Mutating a nanobody against Thermococcus acetolactate synthase

The starting design was a 118-residue nanobody modelled with its three CDR loops lying across helices and strands of Thermococcus acetolactate synthase, possibly just one domain of that enzyme. The structures and binding outcomes here are all predictions, with no affinity measurements behind them.

Target: MQILEVDLRIPYRERGSVLGPLLSKVSGRIRDIHFHPPDATGMSEVRMELVGSKELIQELKKIVKEGKISFKILSQA

Starting nanobody: EVQLQASGGGLVQPGGSLRLSCAASGITGRLVAMSWYRQAPGKQREVVATIFDGGDTWYQDSVEGRFTISRDMAKNTVYLQMNSLKPEDTAVYFCNANILRGGLQQYWGQGTQVTVSS

Here is the predicted structure of the unmutated complex.
């Protein structure tokens, strides 16, 4: 198990719908989450710290339709 | 213990307005978001509007421009101002809090009925 920093960059429209699936799929693994306002291009950042592995990133890709996911490993847990 | 008390529902004619309130108490940890959900008979519960801890908001397409979510930080109370109500807005409305405390956890209030009928 690792601590991952995950950045989602998603359009505003997708922002509210992301919260429900996060709660159903990964809620116990979320150590921190921040929803940032949309930038001038209409893209919003959701920044998270998750307990998991790279397989969790595949699950997050199913939640995010039009956005981008990036991640880095912060530590081994 | 986290408790959410929702109120403000009622019967109103199409085009009318209602204001829902949700008072939160017993919060420990960081309040990430508060939302209003609704559930019409025979349908799944759906998110209507959310206000995030930074103050920015999100609305479902079908209510955007008609509903306004707002928050009183001092009272830990969230409001949903519902204007230009339509029969399709008829549902039980639930308030919801997402709180980060060792993980992200959900808390729900009891529902308040909104009925829009001529």
């Amino acid at each position: 198990m690792q601590i991952l920093e995950v950045d989602l960059r998603i359009p505003y429209r997708e922002r509210g719908s992301v919260l429900g699936p996060l709660l159903s799929k990964v809620s116990g693994r979320i150590r921190d989450i921040h929803f940032h306002p949309p930038d001038a291009t209409g893209m919003s950042e959701v920044r998270m710290e998750l307990v998991g592995s790279k397989e969790l990133i595949q699950e997050l890709k199913k939640i995010v339709k039009e956005g981008k996911i990036s991640f880095k490993i912060l530590s081994q847990a | 213990e986290v408790q959410l008390q929702a109120s403000g529902g009622g019967l109103v004619q199409p085009g009318g307005s209602l204001r829902l309130s949700c008072a939160a108490s017993g919060i420990t940890g960081r309040l990430v978001a508060m939302s209003w959900y609704r559930q019409a008979p025979g349908k799944q519960r759906e998110v209507v509007a959310t206000i995030f801890d930074g103050g920015d908001t999100w609305y479902q397409d079908s209510v955007e421009g008609r509903f306004t979510i707002s928050r009183d930080m001092a009272k830990n109370t969230v409001y949903l101002q519902m204007n230009s109500l339509k029969p399709e807005d008829t549902a039980v409305y639930f308030c919801n809090a997402n709180i980060l405390r060792g993980g992200l956890q959900q808390y729900w209030g009891q529902g308040t009925q909104v009925t829009v009928s001529s």

Numbering runs sequentially along each chain, not by an antibody scheme. The nanobody's CDR1 met the target's strand at D32 to F35, CDR2 covered target Y12 to G16 and reached P37, and CDR3 lay over target L23 and I30 to I33. Every mutation below is in the nanobody and was made on the working design, meaning the best one up to that point.

The first variant was L104F. In CDR3, L104 sat against target L23, I30 and I33 and shared a backbone hydrogen bond with S27. Set against the starting design, the variant was predicted to be a much weaker binder. It had no reliable pose, and the ring may be too bulky for this spot.

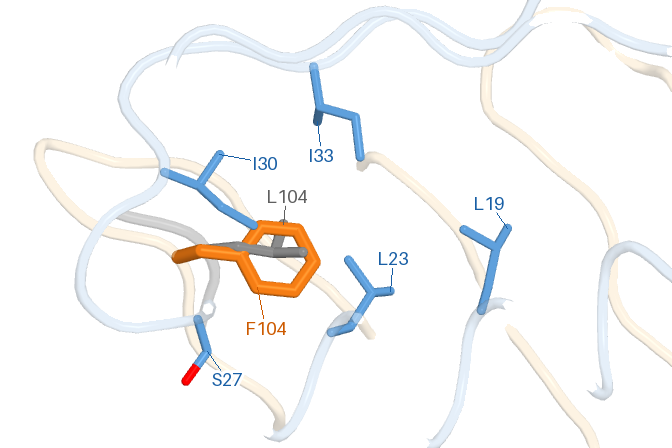
L104F near target L23, S27, I30 and I33, with the old side chain gray, the new one orange and target residues blue. These views use one predicted model apiece and draw its polar contacts as dashes; the description keeps to bonds found in a majority of the models.

N98Q lengthened a CDR3 side chain that touched target L23. This variant showed poorer predicted binding, and its placement was uncertain. A longer polar amide is probably a poor partner for leucine.

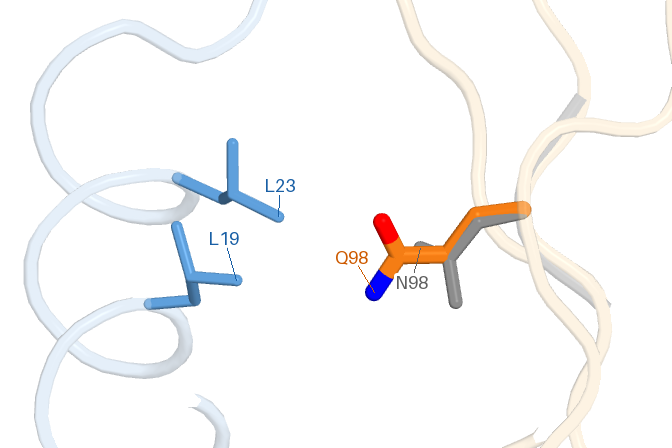
N98Q beside target L19 and L23.

Next came R30W, T57Y and L104G. R30 in CDR1 formed a salt bridge with target D32 and a hydrogen bond to the I33 backbone, while the backbone of T57 in CDR2 bonded to target Y12. With all three introduced, the modelled complex was much weaker and had no dependable pose. Losing the charge pair or the leucine could each have contributed.

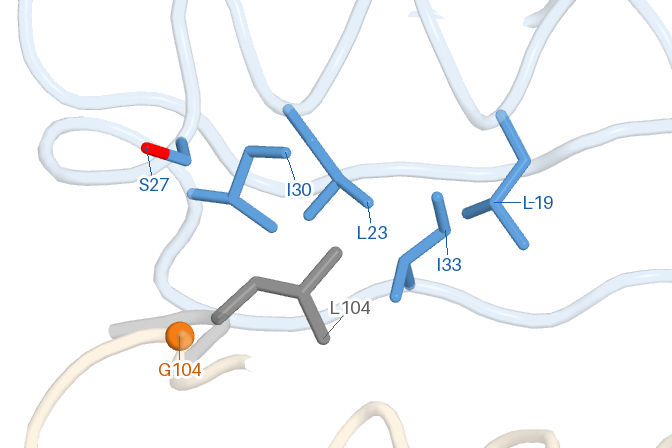
L104G laid onto the earlier pose, near target L23, I30 and I33.

F52K, L100N and L104T made three hydrophobic positions polar. F52 in CDR2 rested on target R15 and F35, and L100 in CDR3 on R31 and D32. The variant was predicted to bind far more weakly than the working design and could not be placed with confidence. Lost nonpolar surface is a plausible cause, as is a lysine next to R15.

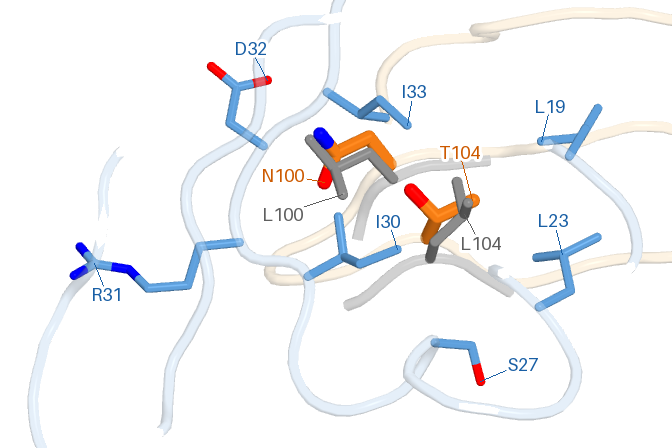
L104T and L100N laid onto the earlier pose, near target L23 and I30 to I33.

F52M changed only the ring lying against target R15 and F35. It showed poorer predicted binding, with no trustworthy pose. Methionine is also hydrophobic, so the flat aromatic face probably matters.

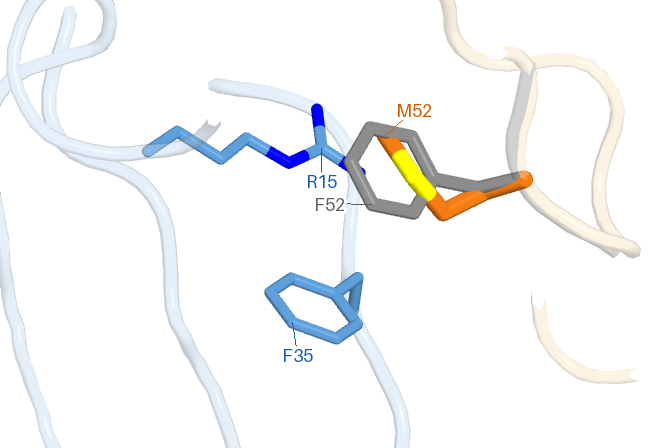
F52M laid onto the earlier pose, with target R15 and F35.

F52Y added a hydroxyl to that same ring. With it, the predicted complex was about as tight as before. Tyrosine kept both contacts, consistent with a preference for a ring. Nanobody W58 gained contact with target R15, while L104 lost target I33 and Q106 lost L23. The starting design remained the working design.

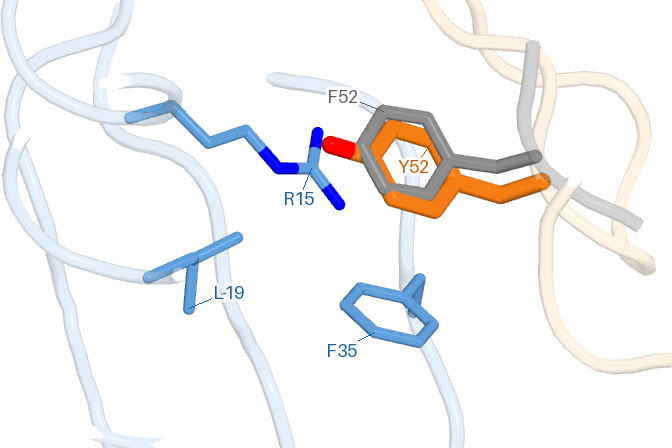
F52Y with target R15, L19 and F35.

D56Y, T57S and L104E were tried together. D56 in CDR2 formed a salt bridge with target R15 and touched P37. The variant came out as a much weaker predicted binder, without a credible pose. It removed a charge pair and put a charge beside the hydrophobic L23 patch, and either might be costly.

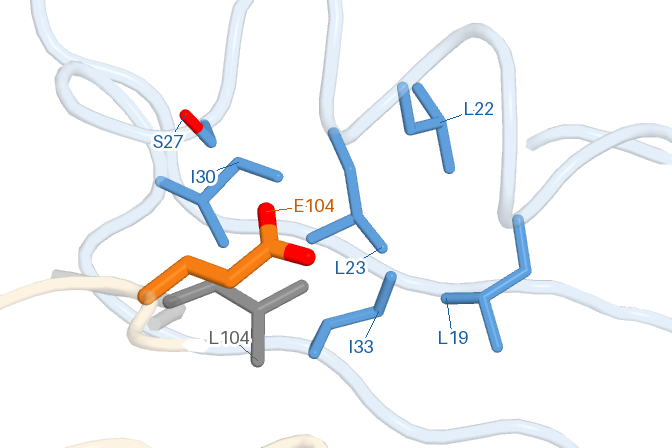
L104E laid onto the earlier pose, near target L23, I30 and I33.

The next variant combined A33L, F52Y and Y59F. A33 in CDR1 only grazed target L19, F52 lay on R15 and F35, and the backbone of Y59 in CDR2 bonded to Y12. It showed better predicted binding and became the working design. L33 reached target F35, Y52 added a hydrogen bond to R15, and F59 had no steady contact. L104 again lost target I33, and Q106 lost L23. Since F52Y alone had been neutral, extra packing by L33 is a reasonable explanation, though it was not isolated.

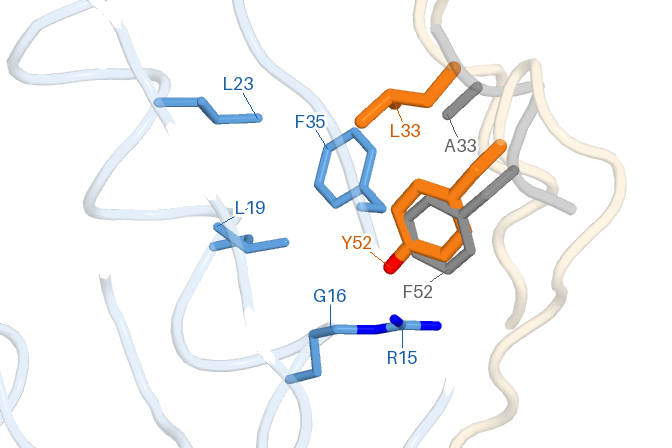
F52Y and A33L with target R15, L19 and F35.

R30N, L100I and G102W followed. R30 still paired with target D32, L100 lay along I30 to D32, and G102 in CDR3 brushed I30 and R31. Once these were introduced, the modelled complex was far weaker and its arrangement unclear. Asparagine cannot form the salt bridge, and tryptophan may have crowded the loop.

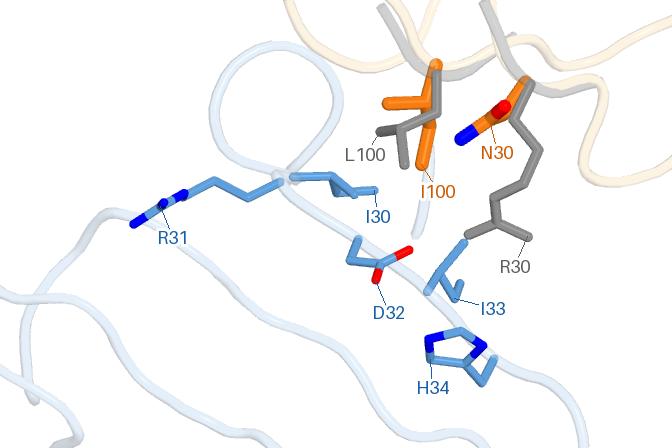
L100I and R30N along target I30 to H34.

Y52L, G102Q and L104F altered the ring on target R15 and F35, that same glycine, and the leucine now touching L23, S27 and I30. Against the working design, this was a much weaker predicted binder, with no settled pose. That fits the earlier single changes at 52 and 104, though it says little about G102Q.

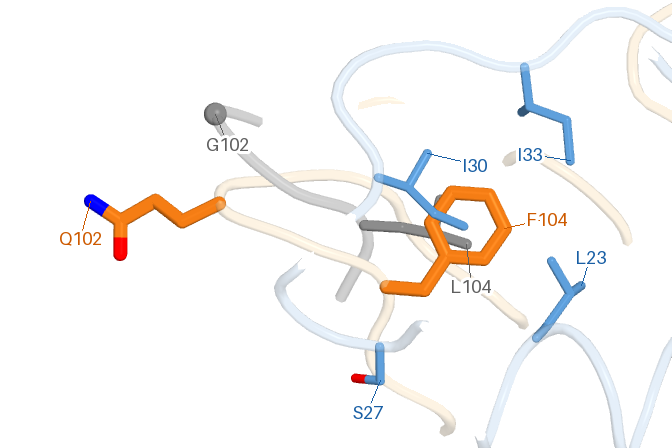
L104F and G102Q near target L23, S27, I30 and I33.

V32I, D56W and L104S came next. V32 in CDR1 contacted target I33 and F35, D56 paired with R15, and L104 covered the L23 patch. The variant showed poorer predicted binding but kept a pose. The new isoleucine touched only target I33, and serine held only S27. W56 gave up the salt bridge to lie along F35 to P37, with a hydrogen bond to the F35 backbone. Those new contacts apparently did not repay the losses.

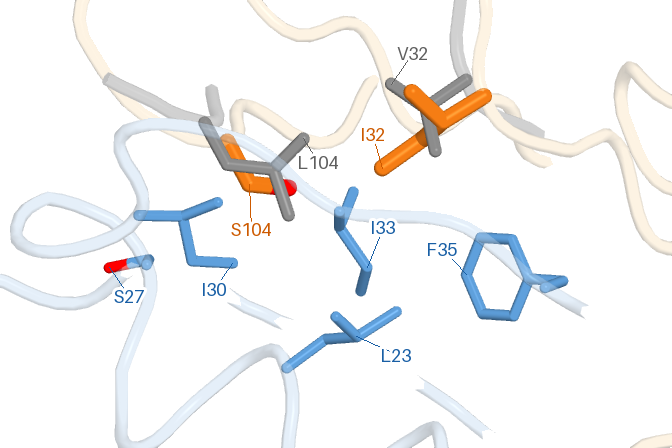
L104S and V32I with target L23, S27, I33 and F35.

R30L, G103M and L104G replaced the partner of target D32, a CDR3 glycine skimming S27, G28 and I30, and the leucine beside it. With these in place, the predicted complex was much weaker and had no reliable geometry. The loss of two contacting side chains may be explanation enough.

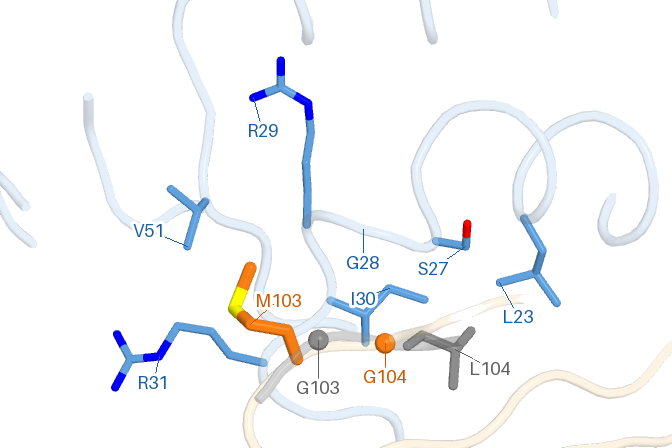
L104G and G103M near target L23 and S27 to R31.

R30N, Y52E and L104I changed the residues facing target D32, the R15 and F35 pair, and L23. This variant was computed to be a far weaker binder and could not be positioned reliably. Glutamate might have paired with R15, but it lacks a ring, and the D32 salt bridge was also impossible.

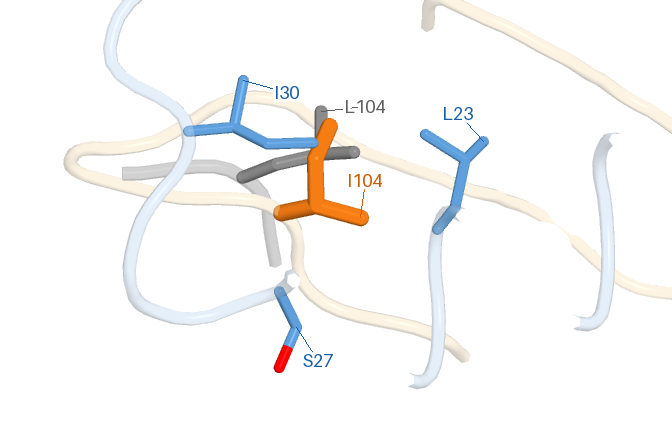
L104I near target L23, S27 and I30.

N98L replaced an asparagine that by now made only marginal contact with target L23. It showed better predicted binding and was carried forward. Leucine settled against L23, and nanobody L33 gained target L19, D56 regained P37, and F59 bonded to Y12 through its backbone. Hydrogen bonds from Y52, T57 and W58 were lost. Given the result with glutamine, a nonpolar partner for L23 is the likely benefit.

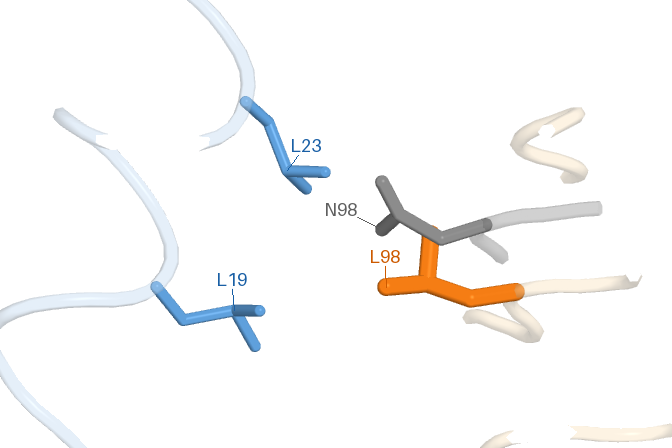
N98L beside target L19 and L23.

V32Y, L98Y and L100Y put tyrosines where aliphatic side chains met target I33 and F35, L23, and D32, respectively. Their introduction made the modelled complex much weaker, leaving no convincing pose. Three rings may have been too much bulk, but none can be singled out.

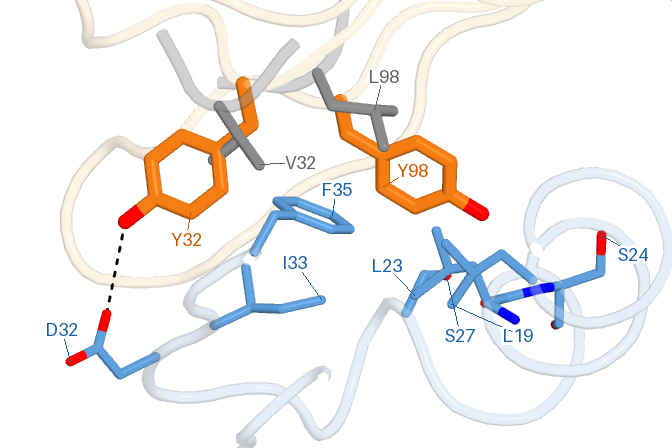
V32Y and L98Y near target L23, I33 and F35.

G54K, W58Y and L100M were then combined. G54 in CDR2 had no steady contact, W58 lay on target Y12 and G16 and bonded to the Y12 backbone, and L100 touched D32. The variant was predicted to be a stronger binder and became the working design. K54 reached target P37, Y58 lay across Y12, R15 and G16, and M100 touched both D32 and I33. Framework V47 also met target G16. Broader packing probably helped, though the credit cannot be divided.

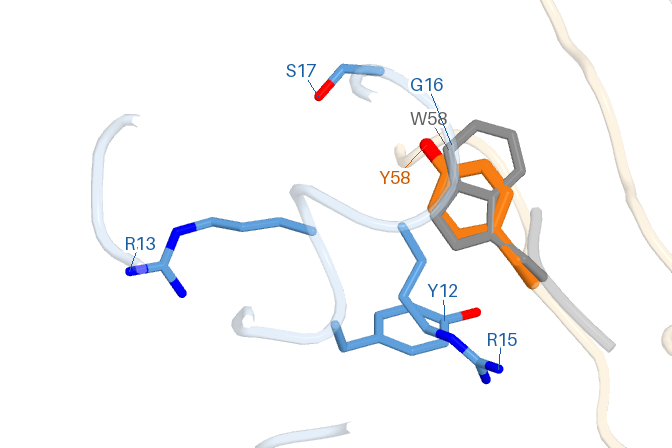
W58Y against target Y12, R15 and G16.

Y52I, T57L and G103F changed the ring on target R15 and F35, a threonine just brushing Y12 and R15, and a glycine grazing I30. Predicted binding was far poorer. I52 kept both partners, L57 hardly reached Y12, and F103 met target G28, R29, R31 and V51. The pose shifted, however, and nanobody L33 lost target L19 and F35 while V47 lost G16. The new contacts seem to have come at the expense of that central packing.

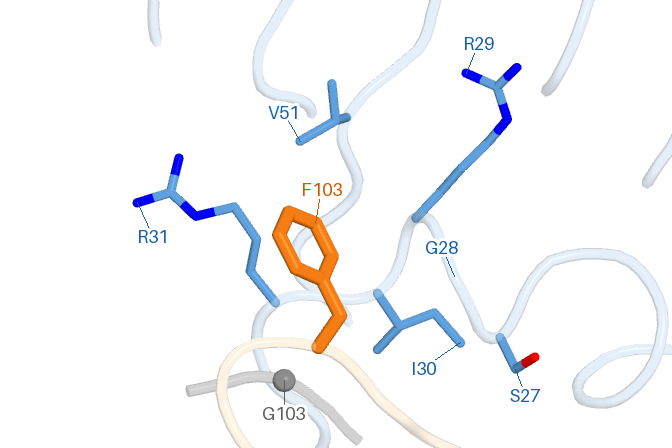
G103F near target G28, R29, R31 and V51.

D56E lengthened the acid that paired with target R15 and touched P37. With this mutation, the predicted complex was much weaker. Glutamate kept both interactions, but nanobody L33 lost target L19, K54 lost P37 and Y58 lost R15. The extra methylene may have nudged the surfaces apart.

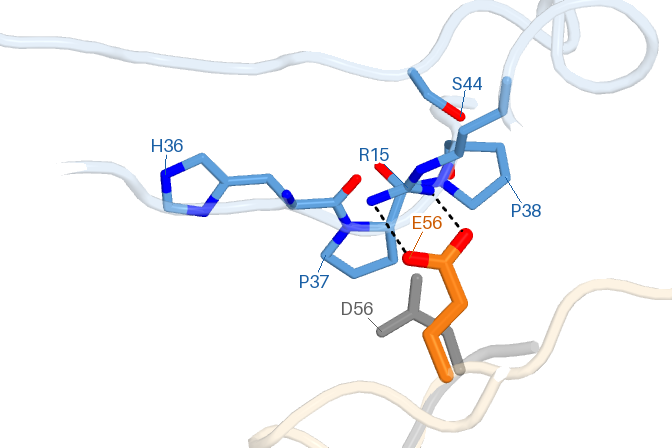
D56E with target R15 and P37.

L33Y enlarged the side chain touching target L19 and F35. Compared with the working design, it was a much weaker predicted binder. Tyrosine kept both partners, while K54 lost target P37 and M100 traded I33 for R31. Crowding is possible, but the contacts do not explain so large a drop.

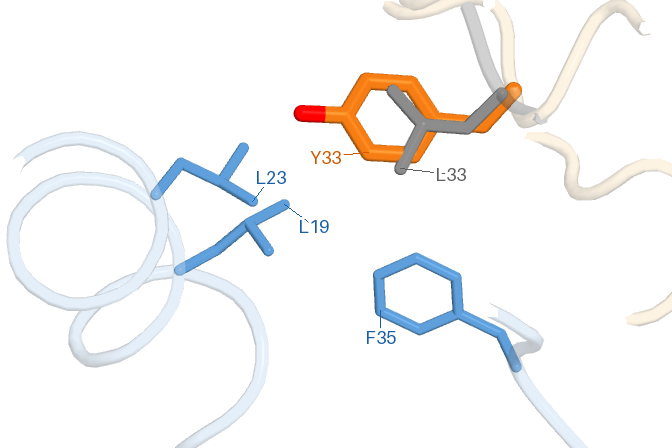
L33Y with target L19, L23 and F35.

The best design overall therefore carried A33L, F52Y, G54K, W58Y, Y59F, N98L and L100M. It was predicted to bind far better than the start, with moderate confidence in the modelled interface.

Final nanobody: EVQLQASGGGLVQPGGSLRLSCAASGITGRLVLMSWYRQAPGKQREVVATIYDKGDTYFQDSVEGRFTISRDMAKNTVYLQMNSLKPEDTAVYFCNALIMRGGLQQYWGQGTQVTVSS

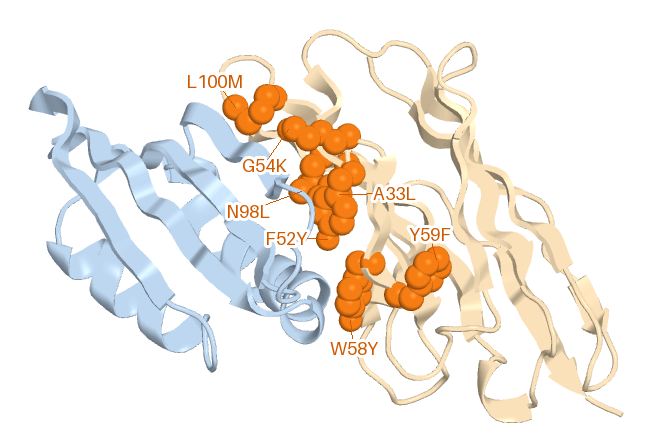
The final complex, with the target pale blue, the nanobody pale orange and the side chains that differ from the start as orange spheres.

Against this target, the predictions favor medium-sized hydrophobic side chains over L19, L23, I30, I33 and F35, supplied by nanobody V32, L33, L98, M100 and L104. Around target R15 they favor an aromatic ring at 52 and aspartate specifically at 56, with Y58 and K54 alongside as part of a combined gain. Nanobody R30 looks worth keeping opposite target D32, although it was never changed alone. They argue against large rings at 33 or 104, a polar side chain at 98, losing the ring at 52, and lengthening the acid at 56 even when its salt bridge survives.